Mutating a minibinder against a phage tail fiber assembly protein

Our target is a tail fiber assembly protein from Caudoviricetes, the tailed bacteriophages. Its site is mostly helical, with exposed leucines and valines among polar residues, followed by an aspartate-rich stretch and a loop.

Target sequence: MNETNVYKELYDTQKQVEMLKTTVMAVAERLIIATGINPQEATMDKLLDLVDEKFGVEPKQESEEVSE

We start from a 93-residue minibinder that faces this site with its first and third helices.

Starting sequence: SLNIYRALHDFARSVGRQLKARAPVILKVAPENFTKDDVRELYDSLEAIEVYSDQAQVLLDEGDASYESERKIVNLLRGIFRAIEITIDILEQ

Here is the predicted structure of the unmutated complex.
Amino acid sequence: MNETNVYKELYDTQKQVEMLKTTVMAVAERLIIATGINPQEATMDKLLDLVDEKFGVEPKQESEEVSE
Amino acid sequence: SLNIYRALHDFARSVGRQLKARAPVILKVAPENFTKDDVRELYDSLEAIEVYSDQAQVLLDEGDASYESERKIVNLLRGIFRAIEITIDILEQ
Repeated sequence: MNETNVYKELYDTQKQVEMLKTTVMAVAERLIIATGINPQEATMDKLLDLVDEKFGVEPKQESEEVSE
Repeated sequence: SLNIYRALHDFARSVGRQLKARAPVILKVAPENFTKDDVRELYDSLEAIEVYSDQAQVLLDEGDASYESERKIVNLLRGIFRAIEITIDILEQ
């Protein structure tokens, strides 16, 4: 691998990583819309918390007192 | 429903696989950008993605939509995305 090919290979691969980052951010944007979170809080960690709250199964810790 | 978690997991697994393919290229052609500790953390993060993704896939394949199963899946997804973030941050330095 010569110097010119090394430089191009690095650039191309770094670009691919940037594209992956952009794709993750696009998914996060879709989750922002779906959950209604403040966009300034758009970390995937916080979005997962909101998905869990909004679409998750509720805890059953109080199921024995609900009725009968 | 597990459908949203399955979709997020399929996406995260795909990203992780692509990062795993790209990281050695960057390390080989630009090794001076990374300390020994950076390389160790990078590969630890890549391994975490793979291990957590394998565990999440097992739970998703079981299809148990109970609260306990869903919590395990969400926590695995949290770990996967945190590891993706770390991986990208190192590769972009």

Every effect on binding described here, like every structure, is computed rather than measured. Each mutant is made from and compared with the baseline, the best design so far. Mutations are always in the binder.

1. We begin with Arg22His + Arg78Met, and predicted affinity is lower. In the baseline, Arg22 on the first helix hydrogen-bonds to target Gln16, while Arg78 on the third forms a salt bridge with target Asp49. Methionine cannot keep that charge pairing, which may matter, but the mutant has no reliable pose and we cannot separate the mutations.

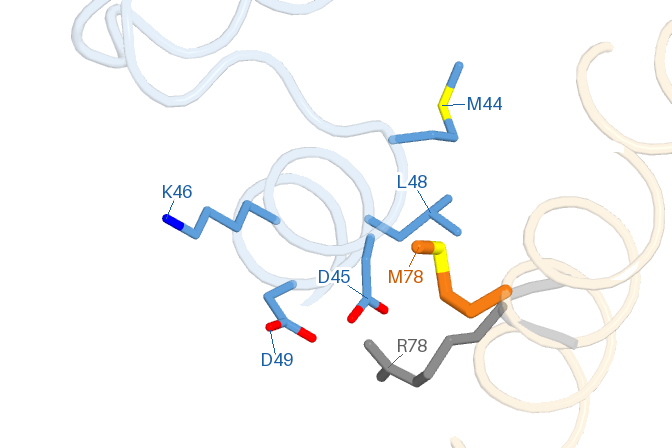
Arg78Met is laid onto the earlier pose near target Asp45, Leu48 and Asp49, with the old side chain gray, the new one orange and target residues blue. Throughout, dashed lines are the polar contacts of just the one model drawn; the text goes by what most predictions agree on, which may be fewer bonds.

2. Leu19Pro gives much lower predicted affinity. Leu19, in the first helix, rests against target Val17 and Leu20. The mutant cannot be placed with confidence, but proline lacks the backbone hydrogen a helix needs, so it probably distorts the helix as well as giving up leucine's packing.

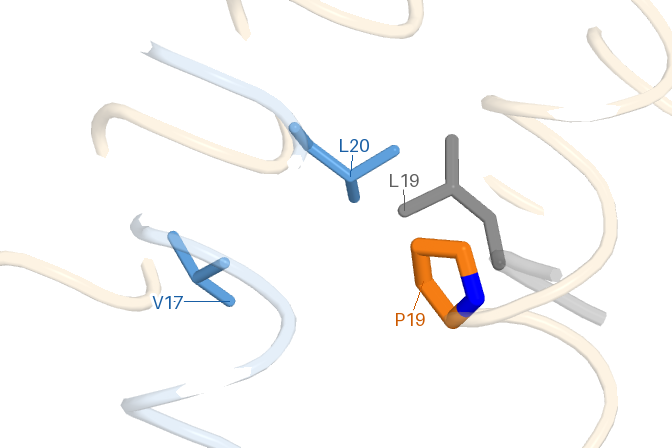
Leu19Pro is shown beside target Val17 and Leu20.

3. With Arg22Thr + Phe81Trp, predicted affinity falls. Threonine is probably too short to reach target Gln16 as arginine does, and tryptophan may crowd the spot where Phe81, on the third helix, meets target Met44. Without a dependable pose, both explanations are tentative.

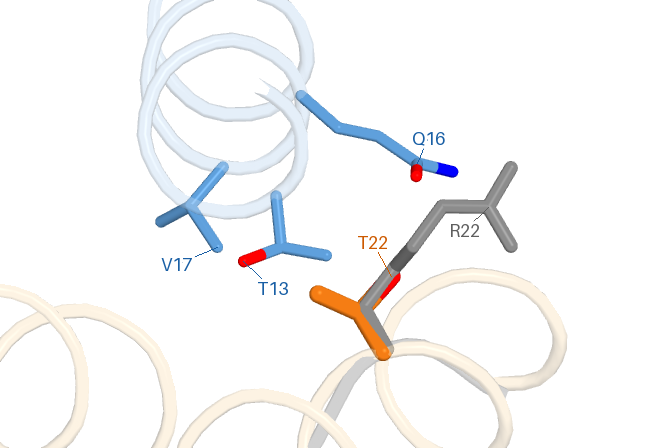
Arg22Thr is shown with target Thr13, Gln16 and Val17.

4. Next is Val15Trp + Gln18Trp, for which predicted affinity is lower. The original first-helix residues lie against target Val24 and Leu20, respectively. Such large rings may not fit between closely packed helices, although the mutant's placement is uncertain.

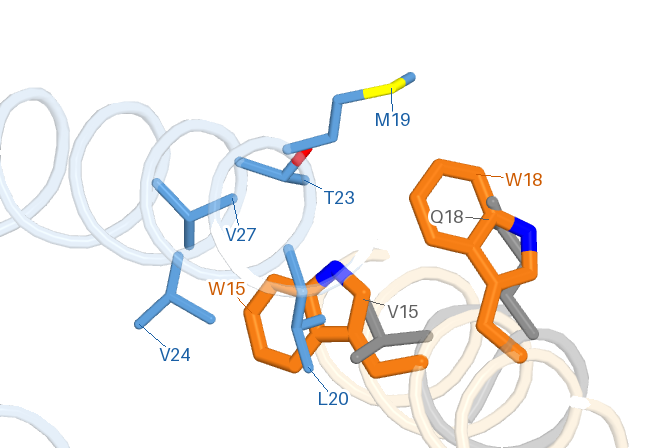
Val15Trp + Gln18Trp appears near target Leu20, Thr23 and Val24.

5. Leu8Asn + Val74His lowers predicted affinity sharply. Leu8, on the first helix, only grazes target Val27, Leu31 and Leu48, while Val74, on the third, sits against target Asp52. Polar replacements could disturb hydrophobic packing at the interface or within the binder, but we have no trustworthy pose to check.

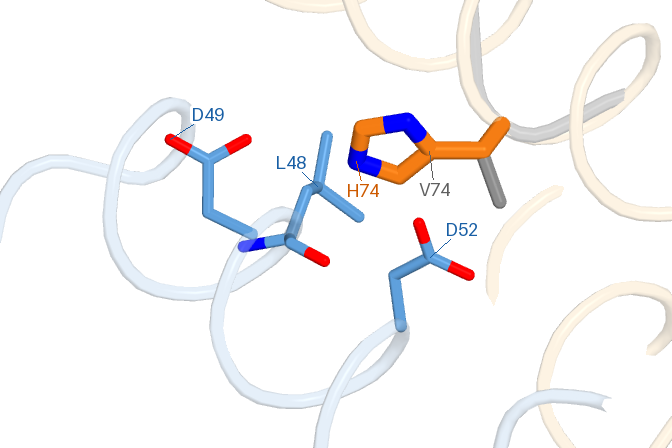
Val74His is laid onto the earlier pose beside target Leu48, Asp49 and Asp52.

6. For Phe81Met alone, predicted affinity is lower. A flexible chain replaces the rigid ring against target Met44. The new pose is unresolved, but since both residues are hydrophobic, we can infer that shape matters here too.

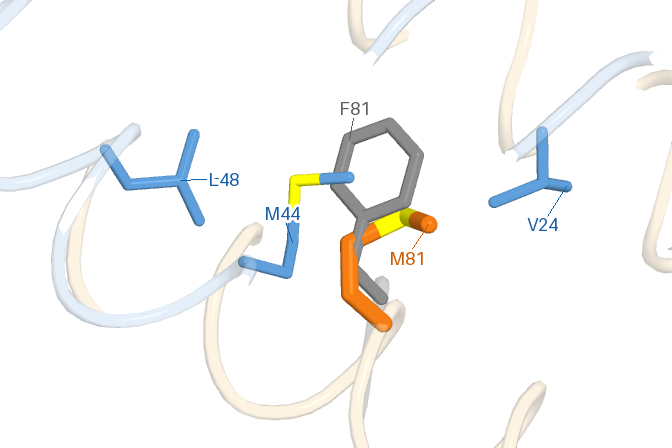
Phe81Met is shown among target Val24, Met44 and Leu48.

7. Val29Tyr gives higher predicted affinity. At the end of the first helix, valine touches target Val6 and Leu10. Tyrosine keeps those contacts and also lies against target Glu9, forming a hydrogen bond with it. Its reach and polar tip plausibly outweigh losses elsewhere, where binder Tyr67 leaves target Pro59 and binder Arg82 loses its salt bridge to target Asp45. This becomes the baseline.

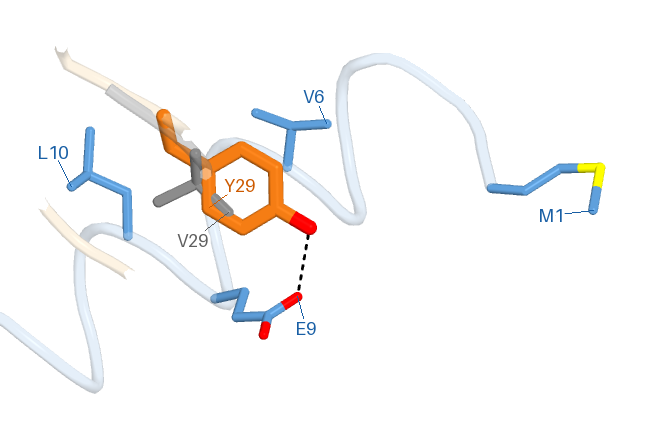
Val29Tyr is shown with target Val6, Glu9 and Leu10.

8. With Phe11Tyr + Phe81Val, predicted affinity drops. Phe11, on the first helix, covers target Thr23, Val24 and Val27, whereas tyrosine only brushes Val27. Binder position 81 trades target Met44 for Val24, and the whole pose shifts, rearranging the first helix's contacts. A hydroxyl facing a largely nonpolar patch could be responsible, as could the smaller side chain at 81.

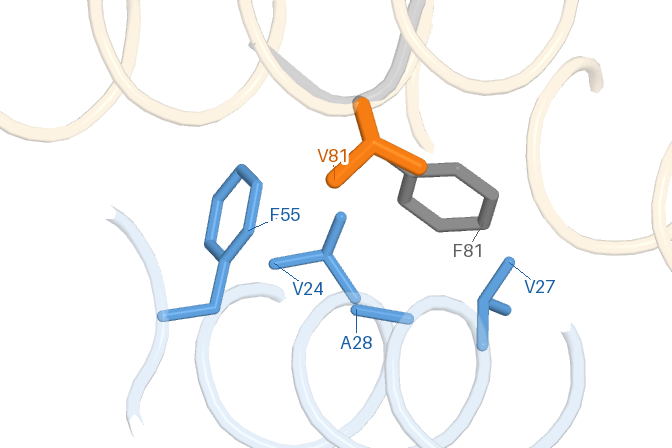
Phe81Val is shown near target Val24, Val27 and Ala28, with the old binder laid onto the new pose.

9. Tyr67Arg leaves predicted affinity about the same. In this baseline, the third-helix tyrosine has no consistent target contact, and arginine scarcely reaches target Asp52. A positive charge apparently adds little from so far out, and we keep tyrosine.

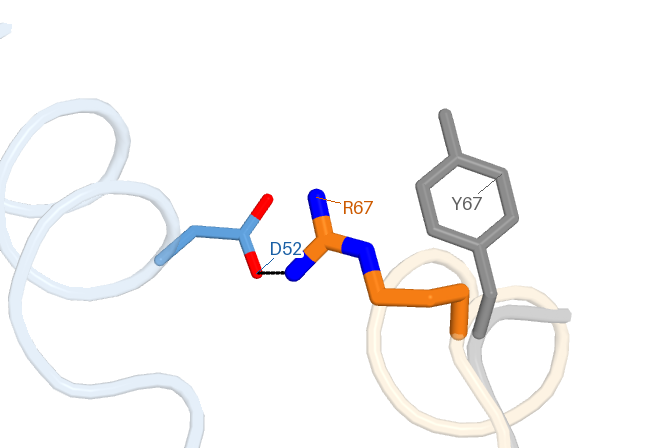
Tyr67Arg is shown near target Asp52, with the old binder laid onto the new pose.

10. Now take Tyr5Phe: predicted affinity is higher. Near the start of the first helix, tyrosine hydrogen-bonds to target Asp52. Without the hydroxyl, the ring settles against target Val51 and Asp52, and the binder regains its Tyr67 contact with target Pro59 and its Arg82 salt bridge with target Asp45. This seating seems worth more than the tyrosine's hydrogen bond. We carry Phe5 forward.

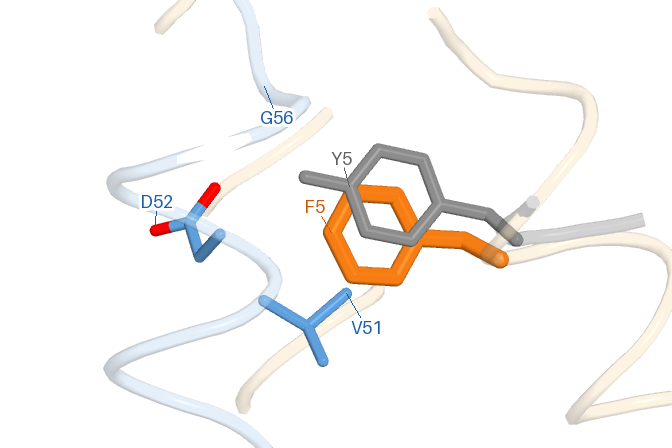
Tyr5Phe is shown beside target Val51, Asp52 and Gly56.

11. Ala30Phe has lower predicted affinity. Alanine, in the loop after the first helix, touches target Leu10, and phenylalanine also reaches target Gln14. However, binder Leu19, Ile26 and Tyr29 lose their packing with target Val17, Gln14 and Glu9, respectively. The ring appears to gain its contact at its neighbors' expense.

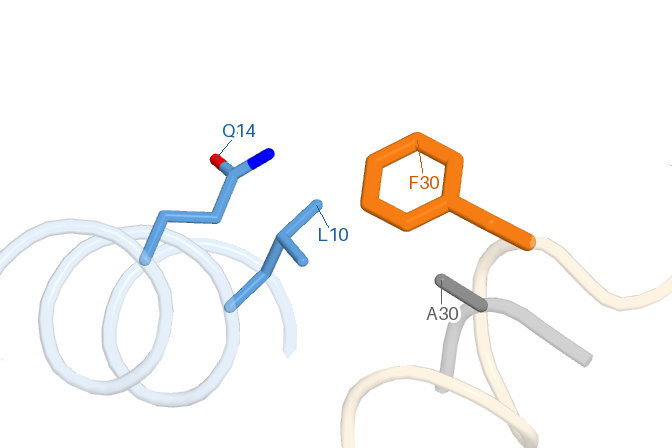
Ala30Phe is shown with target Leu10 and Gln14.

12. For Ser1Val + Phe5Val, predicted affinity is far lower. The binder's first residue hardly meets the target in either form, but Val5 loses the ring's hold on target Val51 and Asp52. Binder Ile4, Tyr67 and Glu70 lose contacts too. Position 5 is therefore the likelier cause, though the pair does not isolate it.

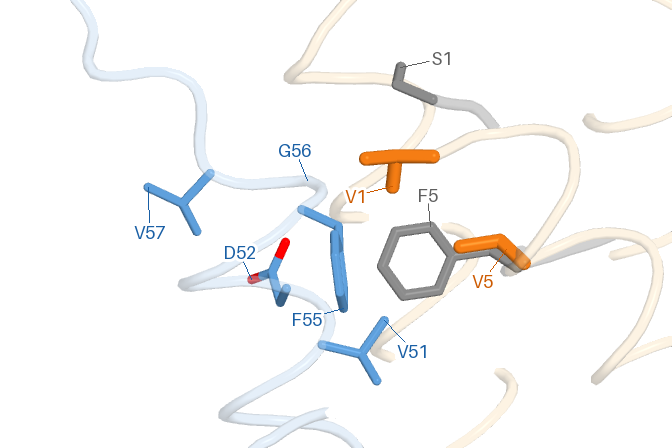
Ser1Val + Phe5Val appears near target Val51, Asp52, Phe55 and Gly56.

13. Glu70Arg + Arg78Lys raises predicted affinity. On the third helix, Glu70 puts a negative charge beside target Asp52. Arginine makes a salt bridge there instead, and hydrogen-bonds to the target backbone at Gly56 in place of Val57. Lys78 keeps the salt bridge to target Asp49 and adds packing against Leu48, while giving up a hydrogen bond to the Asp45 backbone. Turning repulsion into attraction is a plausible explanation, but the credit belongs to the pair, and both enter the baseline.

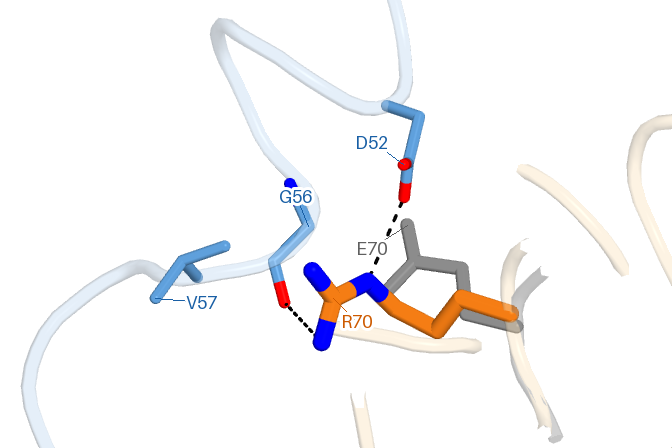
Glu70Arg is shown with target Asp52, Gly56 and Val57, with the old binder laid onto the new pose.

14. With Ile4Tyr, predicted affinity is essentially unchanged. Early in the first helix, tyrosine preserves isoleucine's contact with target Val51 and extends to target Phe55. The contacts do not explain why this brings no benefit. Ile4 stays.

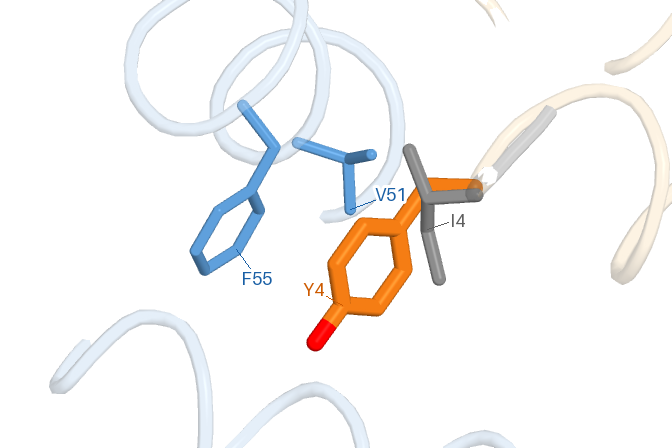
Ile4Tyr is shown beside target Val51 and Phe55.

15. Arg22Ser makes little difference to predicted affinity. Serine gives up arginine's packing against target Thr13 and Gln16, along with its hydrogen bond. Binder Gln18 now bonds to target Gln16 instead, and binder Val15 and Ile88 gain packing, which may compensate. We retain Arg22, though it looks dispensable.

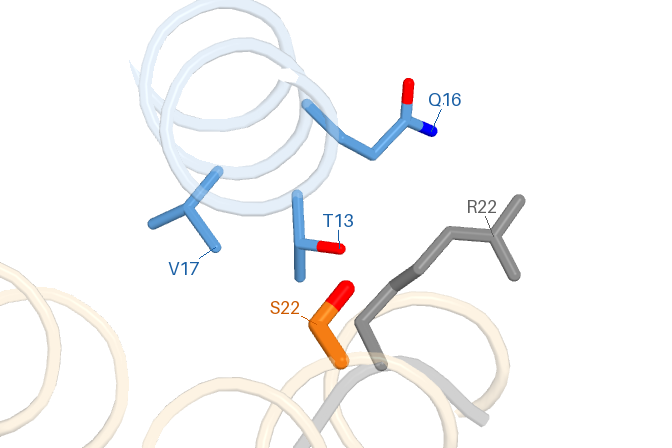
Arg22Ser is shown with target Thr13, Gln16 and Val17.

16. Ile26Asn + Glu92Asp brings predicted affinity down. Ile26, on the first helix, nestles among target Leu10, Thr13 and Gln14, while asparagine makes only glancing contact. At the end of the third helix, Asp92 keeps the salt bridge to target Lys21 but sits near the negative charge of target Glu18. Lost packing and new repulsion could both contribute.

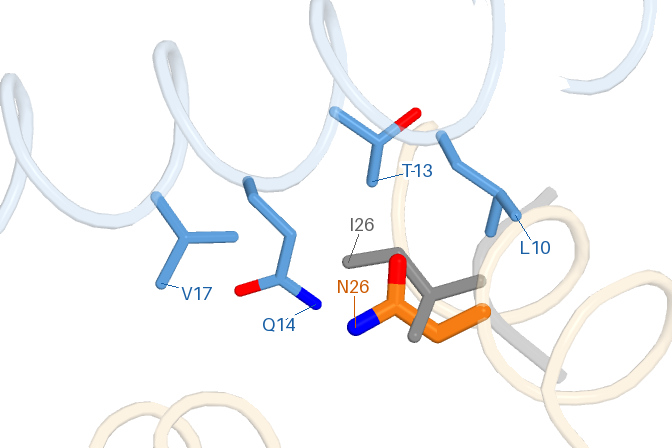
Ile26Asn is shown among target Leu10, Thr13, Gln14 and Val17.

17. For Phe5Asn + Phe81Leu, predicted affinity holds roughly steady. Asn5 exchanges ring packing for a hydrogen bond to target Asp52. Leu81 stays against target Met44 and picks up target Leu48, which binder Leu77 releases. Each mutation may be harmless, or their effects may cancel, and neither is carried forward.

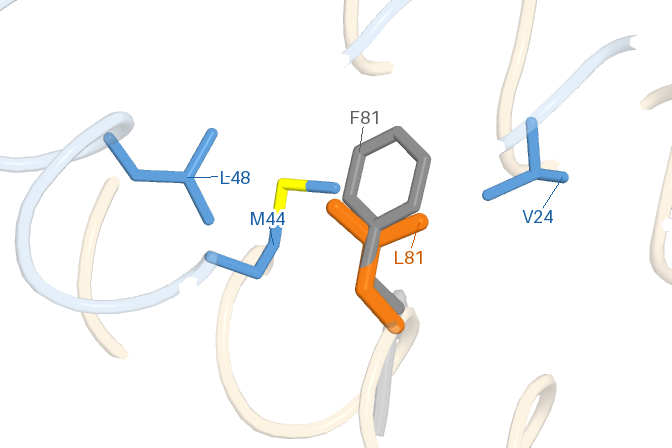
Phe81Leu is shown with target Val24, Met44 and Leu48.

18. Arg71Lys has about the same predicted affinity as the baseline. From the third helix, arginine forms salt bridges with target Asp49 and Asp52, while lysine pairs only with Asp52. Keeping a positive charge here may be enough. Arg71 remains.

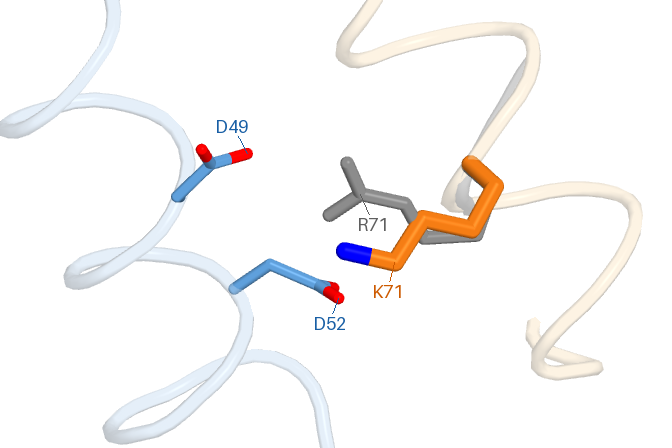
Arg71Lys is shown beside target Asp49 and Asp52.

19. With Ile4Trp + Arg22Ala, predicted affinity hardly moves. Tryptophan spreads beyond target Val51 to Leu31, Ala34 and Phe55. Alanine loses the hydrogen bond to target Gln16, and binder Gln18 again supplies one. This fits the tolerance we saw at each position separately, and the baseline stands.

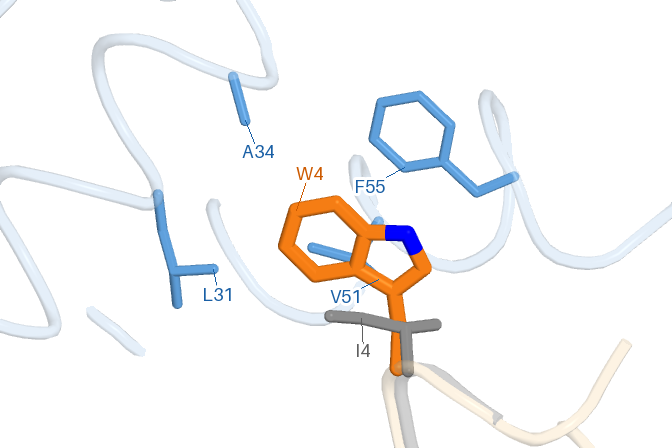
Ile4Trp is shown among target Leu31, Ala34, Val51 and Phe55.

The best design overall is mutant 13, which carries Tyr5Phe + Val29Tyr + Glu70Arg + Arg78Lys. Its predicted affinity is much higher than that of the start, and its interface is modelled with confidence.

Final sequence: SLNIFRALHDFARSVGRQLKARAPVILKYAPENFTKDDVRELYDSLEAIEVYSDQAQVLLDEGDASYESRRKIVNLLKGIFRAIEITIDILEQ

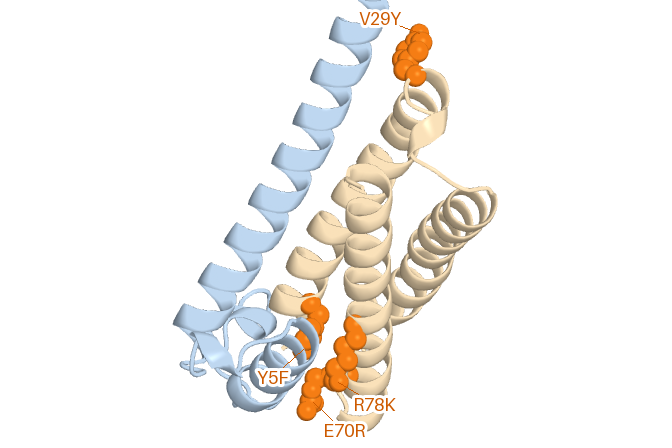
The final complex has the target in pale blue and the binder in pale orange, with side chains that differ from the start as orange spheres.

So what does this target want from a binder? Along the binder's first helix, the predictions favor a long hydrophobic face: Phe5 against target Val51, then Leu8, Phe11, Val15, Leu19 and Ile26, ending in Tyr29, which combines packing with a hydrogen bond to target Glu9. Our evidence for positions 8, 11, 15 and 26 comes only from paired mutations.

On the third helix, the predictions favor positive side chains at 70, 71, 78 and 82, facing target Asp45, Asp49 and Asp52. Between them sit nonpolar Val74, Leu77 and Phe81, with leucine a possible alternative at 81, and farther along, binder Glu92 pairs with target Lys21. Binder positions 4, 22 and 67 allow some freedom.

The predictions argue against proline at binder position 19, a large ring at 30 and methionine at 81. Less directly, they disfavor valine at 5, tryptophans together at 15 and 18, polar replacements at 8, 11, 26 and 74, and acidic side chains near the target's own. Extra contact alone does not ensure higher predicted affinity, so judge each side chain also by what happens to its neighbors.